# Nanobody replacements against a Peptidase A2 domain-containing protein

A loop phenylalanine, flanked by a proline and lying near a helix that carries leucines and aspartates, marks the binding site on this Peptidase A2 domain-containing protein from Sorangium cellulosum. All structures and outcomes described here come from computation, and none has been measured experimentally.

Target sequence: MAKGTMRLDGDAQPWAVSSARYRVATEHEGTLLTVAVRCRIAGLPFESQALLDTGAAWSIIGGDLADLLQAQLGTSGQTMILLTRLGRIRGVLHDLDVVLVAERGESLTVSGSIVVAPGWIGPIVLGYRGFLERLRFALDPGCGPDDAWFFFSSAG

Starting nanobody sequence: QVQLQESGGGLVQAGGSLRLSCAASGRTDDILTVGWFRQAPGTEREFVAAIFVKSGTTYYADSVKGRFTISIDKAKNTVYLQMNSLKPEDTAVYYCAAYLSARKSSDPIYWGQGTQVTVSS

A model of the two together, with the target as the first chain:
Amino acid sequence: MAKGTMRLDGDAQPWAVSSARYRVATEHEGTLLTVAVRCRIAGLPFESQALLDTGAAWSIIGGDLADLLQAQLGTSGQTMILLTRLGRIRGVLHDLDVVLVAERGESLTVSGSIVVAPGWIGPIVLGYRGFLERLRFALDPGCGPDDAWFFFSSAG
Amino acid sequence: QVQLQESGGGLVQAGGSLRLSCAASGRTDDILTVGWFRQAPGTEREFVAAIFVKSGTTYYADSVKGRFTISIDKAKNTVYLQMNSLKPEDTAVYYCAAYLSARKSSDPIYWGQGTQVTVSS
């Protein structure tokens, strides 16, 4: 199979032609194993890292980036309250374009439903509802952290 | 309202260095982020670097990473772009831009007038 592609057994065409290496990110100086991928948020001119988290119901953007997004998008919208380990987080649900940056194949633009919450002090989280459920993806850990690949395509 | 004044542009030989300044005046308390953009003749304006005023977090375009450094002197309300190892493809008009809190404005971005950087081979 060509590098950067993924097929289901028996398929003539790969279901994913886009891929990028993912990184193990530490949240507290080596206390967590996470899956970090490169993305661009809402047409901003710079890349961010985001954690893929199928256990998160919603995607969250916080901190400085949330402040910037609110300056661009306003604060009108559906208010969300998310229960996290650090307490309740209040944010506003926005539909945002997120570009998953590819090293192989084409980058993929996902129209995601993302909670923008300035009080969130964690990383960007790409959760299930409104984001990962719209993708087909695979994680291939390879032979080590420099050979771990994230494969992705739209689900429909 | 905010006014931005760029300075520090000029002519430099390849391999040289320049430092650009972006002095902010007016109601600067609402500035969230200051960025540098550039535009070469016949091209679209492109992002160069940004700094978040509160945290000091920085972002860079891939084309300048490792060569350019953005910094801020909060006491002077001035953002700097230190440009090292300059190449002819860095030739452009460099613009400073400030992103403000949405709380006070429907148009949260202000631009300076630009400063020319020319890198000769």

Residues are numbered sequentially along each chain, without an antibody numbering scheme. In the starting model, nanobody Phe37, Phe47, Phe52 and Tyr59 cover the target loop at Pro45 and Phe46. Nanobody Leu32, Phe52, Ser55, Tyr99 and Pro108 meet the target helix at Asp64, Leu68 and Gln72. Each candidate is compared with the baseline, the best design up to that point. All replacements are in the nanobody.

## Phe52Tyr

Phe52, in CDR2, bridges the target's loop and helix, packing against Phe46, Asp64 and Leu68. The tyrosine candidate underperforms in silico, and its binding pose is uncertain. The only addition is a hydroxyl, which may be hard to accommodate between largely nonpolar surfaces.

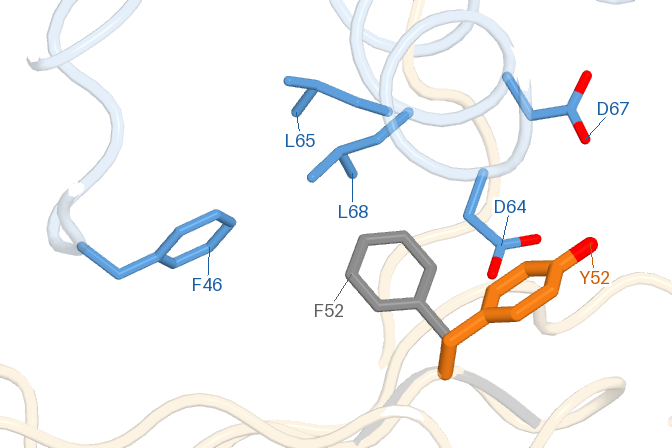
Phe52Tyr overlaid on the earlier pose near target Phe46, Asp64 and Leu68, with the old side chain gray, the new one orange and target residues blue. Throughout, dashed lines are the polar contacts of just the one model drawn; the text follows the consensus of the predictions, so the two can differ.

## Tyr59Arg and Pro108Leu

CDR2 Tyr59 rests on target Phe46, and CDR3 Pro108 on target Gln72. Replacing both gives a candidate that underperforms in silico and cannot be placed reliably. Exchanging an aromatic ring for a charged chain could be responsible, as could loosening CDR3 by removing its proline.

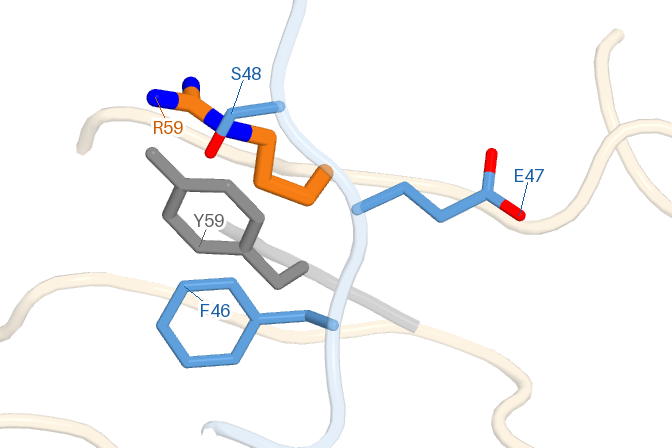
Tyr59Arg with target Phe46, Glu47 and Ser48.

## Ala102Ser

Ala102, in CDR3, only grazes target Ala71. With serine here, the candidate outperforms the baseline in silico and takes its place. The serine has no consistent target contact, but nanobody framework residue Asp62 gains a salt bridge with Arg38 on a target strand. The benefit may therefore be indirect, and the local contacts do not explain it.

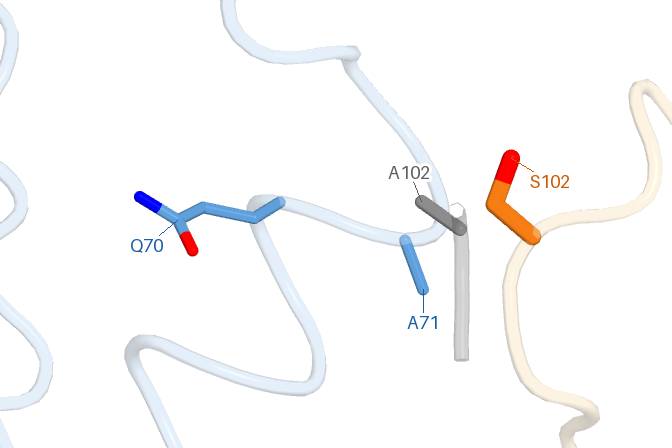
Ala102Ser with target Gln70 and Ala71.

## Leu32Lys and Tyr99Ala

CDR1 Leu32 and CDR3 Tyr99 both pack against target Leu68, and Tyr99 also meets Gln72. This candidate underperforms in silico by a wide margin, with no dependable pose. A charge beside Leu68 and the loss of a large ring probably compromise the nonpolar cover of the helix, although their shares cannot be separated.

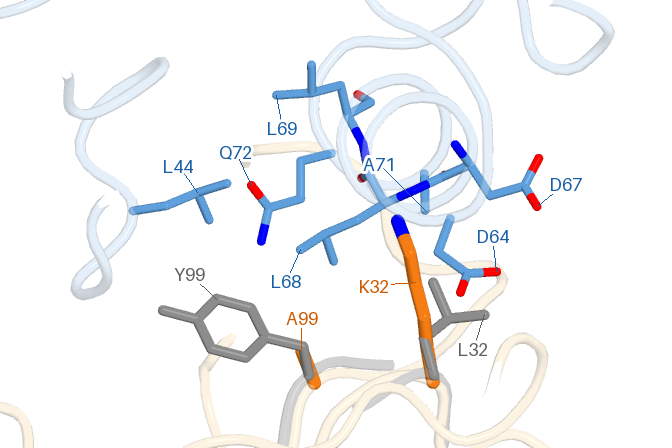
Leu32Lys and Tyr99Ala overlaid on the earlier pose near target Leu44, Leu68 and Gln72.

## Tyr59Ile

Here Tyr59, which lies against target Phe46, is replaced on its own. The candidate heavily underperforms in silico, and the model settles on no clear pose. Hydrophobicity alone appears insufficient: a short, branched isoleucine probably lacks the reach and flat face that tyrosine offers Phe46.

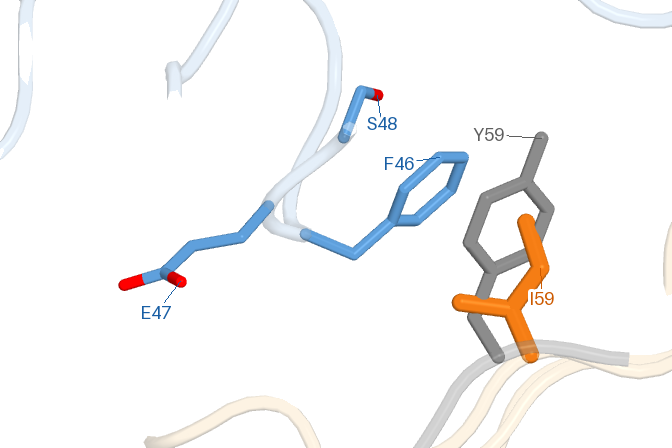
Tyr59Ile with target Phe46, Glu47 and Ser48.

## Tyr99Met and Ser101Asn

In CDR3, Tyr99 contacts target Leu68 and Gln72, while Ser101 brushes Ala71. In silico, the pair of replacements underperforms, leaving the pose unresolved. Flexible methionine may be a poor substitute for a rigid ring, but the asparagine could also contribute.

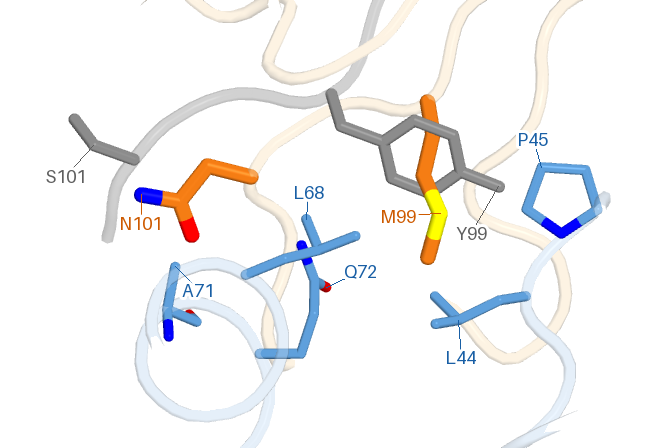
Tyr99Met and Ser101Asn with target Leu68, Ala71 and Gln72.

## Ser55Tyr and Tyr59Phe

In CDR2, Ser55 hydrogen-bonds to target Asp64 and Tyr59 packs against Phe46. The result is a candidate that substantially underperforms in silico and has no trustworthy pose. A bulky tyrosine may not fit where serine meets the aspartate. Because both residues change, the value of the Tyr59 hydroxyl remains unknown.

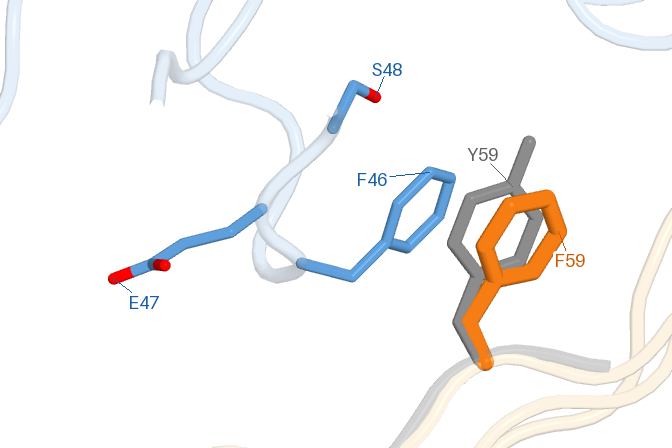
Tyr59Phe overlaid on the earlier pose near target Phe46, Glu47 and Ser48.

## Leu32Phe

This candidate enlarges Leu32, the CDR1 side chain touching target Leu68, while keeping it nonpolar. It underperforms markedly in silico, and its placement on the target is uncertain. Shape seems to matter here, with the space against the helix suiting leucine better than a rigid ring.

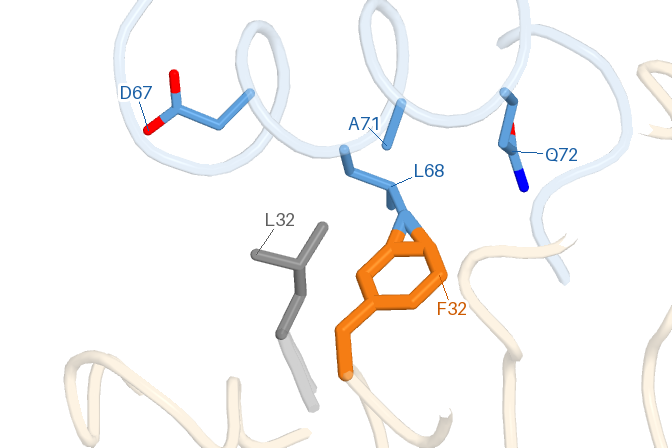
Leu32Phe with target Asp67, Leu68, Ala71 and Gln72.

## Leu32Tyr and Leu100Met

Leu32 sits against target Leu68, whereas CDR3 Leu100 makes only glancing contact with Ala71. Together the replacements underperform severely in silico and yield no reliable pose. This agrees with a poor fit for rings at position 32, though an effect of the methionine cannot be excluded.

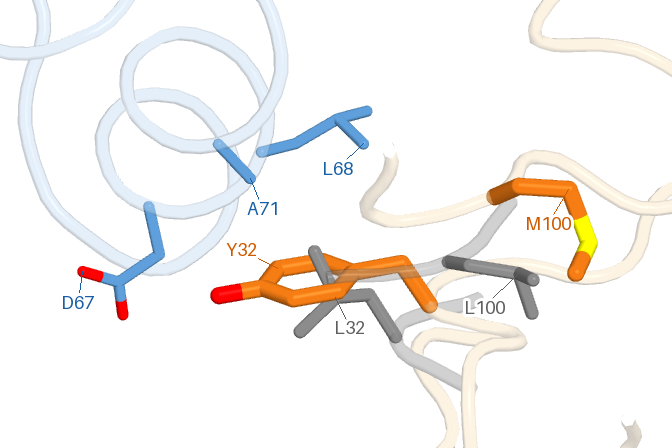
Leu32Tyr and Leu100Met with target Asp67, Leu68 and Ala71.

## Ser102Ala and Ser106Pro

Neither Ser102 nor Ser106, both in CDR3, touches the target consistently. The candidate underperforms in silico by a large margin, without a well-defined pose. Contacts offer no explanation. It undoes the earlier gain at position 102, and proline may also restrict the backbone in a way that distorts the loop.

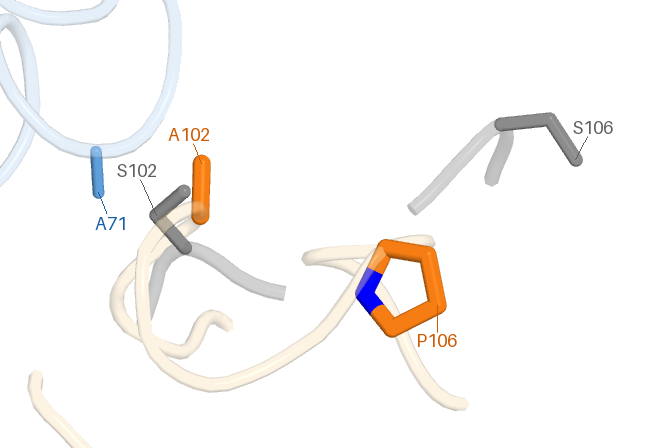
Ser102Ala and Ser106Pro with target Ala71.

## Thr57Asn and Ile109Leu

CDR2 Thr57 just reaches target Asp64, and CDR3 Ile109 has no regular target contact. The candidate outperforms in silico, so both replacements enter the baseline. Asn57 hydrogen-bonds to Asp64, while Leu109 still makes no lasting contact. The longer amide side chain is a suitable donor for a carboxylate and a plausible source of the gain, but neither replacement is tested alone.

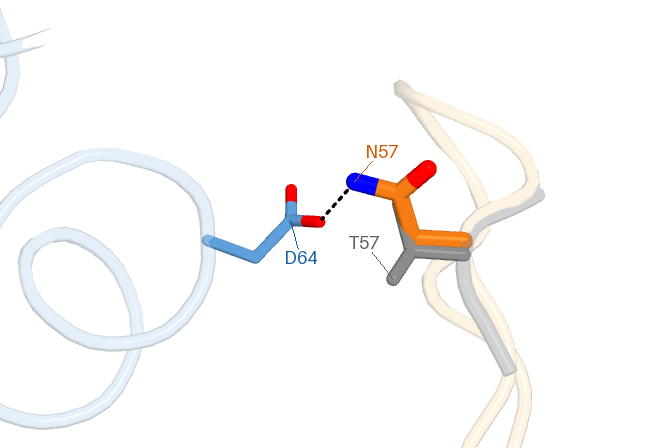
Thr57Asn with target Asp64.

## Thr33Val

Thr33 follows Leu32 in CDR1 and has no persistent contact with the target. With valine, the candidate outperforms in silico by a wide margin and becomes the baseline. Val33 packs against target Leu68, and nanobody Phe52 now also reaches target Leu65. Valine has nearly the shape of threonine, with a methyl in place of the hydroxyl. Removing that polar group probably lets the nonpolar surfaces close together without adding bulk.

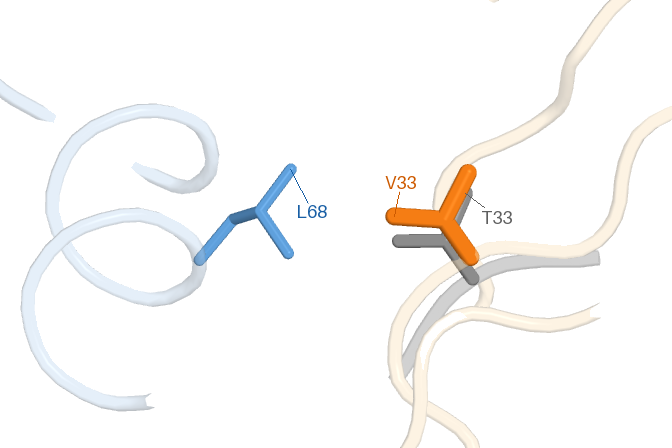
Thr33Val with target Leu68.

## Phe52Arg and Tyr99Phe

In the current baseline, Phe52 contacts target Phe46, Asp64, Leu65 and Leu68, and Tyr99 contacts Leu44 and Leu68. This candidate greatly underperforms in silico, and its pose shifts.

Arg52 forms a salt bridge with Asp64 and still touches Leu68, but loses Phe46 and Leu65. Phe99 leaves Leu68 and lies against target Gly43, Leu44, Pro45 and Gln72, while nanobody Tyr59 gains a hydrogen bond to Asp64. The new polar contacts apparently fail to compensate for the disrupted packing, for which either replacement may be responsible.

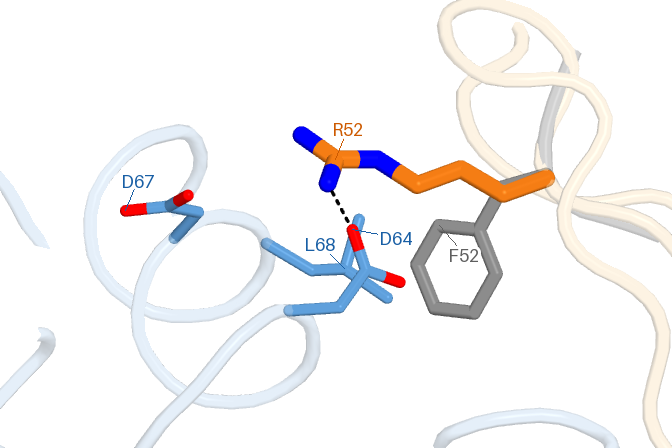
Phe52Arg near target Asp64, Asp67 and Leu68, with the old nanobody overlaid on the new pose.

## Phe52Leu

Phe52, which spans target Phe46, Asp64, Leu65 and Leu68, now becomes a smaller nonpolar residue. In silico, the leucine candidate underperforms. Leu52 keeps Phe46 and Leu68 but no longer reaches Asp64 or Leu65.

Elsewhere, nanobody Val33 gains contact with target Pro45, and Tyr99 touches target Gly43 and hydrogen-bonds to the Ala42 backbone. Nanobody Asp62 loses both its salt bridge with Arg38 and its unfavorable proximity to target Glu47. Taken with the tyrosine and arginine results, this suggests that position 52 needs a full-sized ring without a polar group.

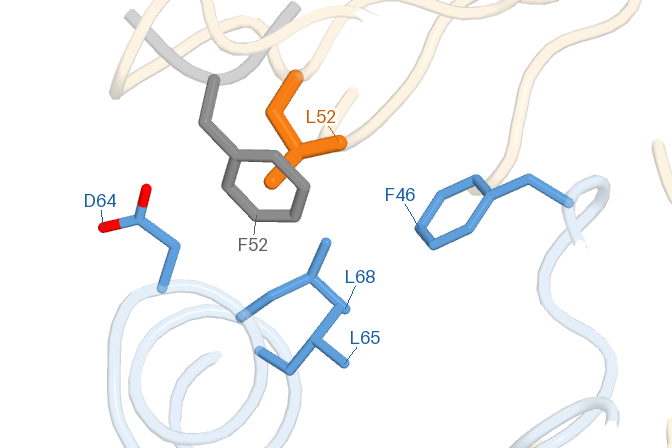
Phe52Leu with target Phe46, Asp64, Leu65 and Leu68.

## Lys54Glu

Lys54, in CDR2, lightly touches target Asp67. Reversing its charge produces a candidate that strongly underperforms in silico. Glu54 holds no stable target contact. Nanobody Leu32 gains contact with Asp67, and Tyr99 exchanges target Leu44 for Ala71. Repulsion from the acidic helix face at Asp64 and Asp67 is a likely cause, since charges can act without close packing.

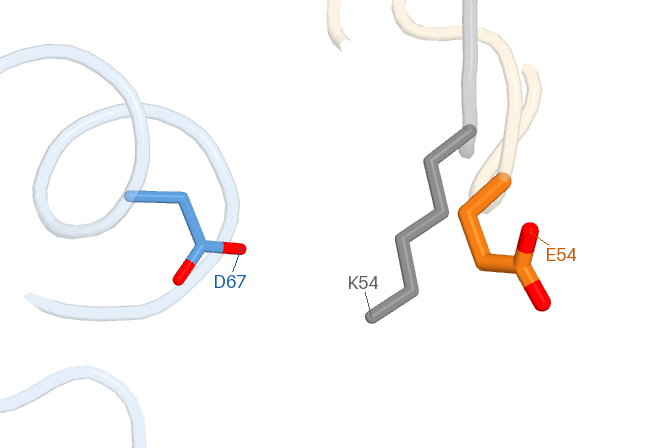
Lys54Glu with target Asp67.

## Final design

The best design carries Thr33Val, Thr57Asn, Ala102Ser and Ile109Leu. It far outperforms the starting nanobody in silico, and its interface is predicted with confidence.

Final nanobody sequence: QVQLQESGGGLVQAGGSLRLSCAASGRTDDILVVGWFRQAPGTEREFVAAIFVKSGNTYYADSVKGRFTISIDKAKNTVYLQMNSLKPEDTAVYYCAAYLSSRKSSDPLYWGQGTQVTVSS

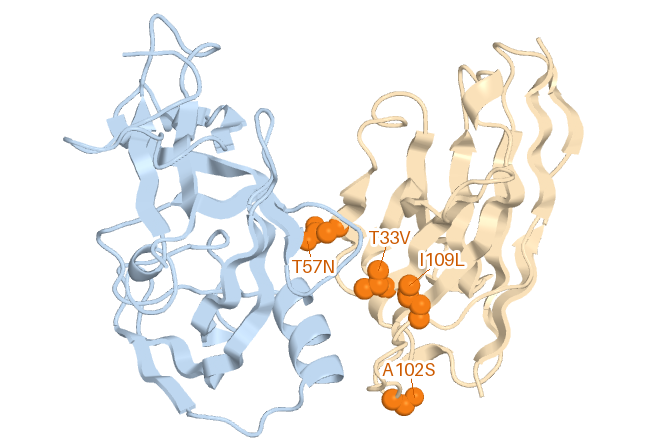
The whole final complex, with the target pale blue, the nanobody pale orange and side chains that differ from the start as orange spheres.

## What the predictions favor

The predictions favor closely fitted nonpolar cover over target Leu68 and the Pro45–Phe46 loop. Around Leu68, this means leucine at nanobody position 32, valine at 33 and phenylalanine at 52, whose ring also reaches Phe46 and Leu65. Tyrosine is preferred to the alternatives tried at 59 and 99, although position 99 is only changed in combination. Framework Phe37 and Phe47 cover the loop but are untested.

Around this core, the favored design offers target Asp64 compact hydrogen-bond donors, Ser55 and Asn57, and keeps Lys54 near Asp67. Nanobody Asp62 pairs with target Arg38, despite lying close to the like-charged Glu47. Ser102 is favored without a direct contact.

The predictions argue against rings at position 32, a smaller or more polar residue at 52, isoleucine at 59 and negative charge at 54. They also suggest avoiding new polar contacts that come at the expense of packing on Phe46 and Leu68.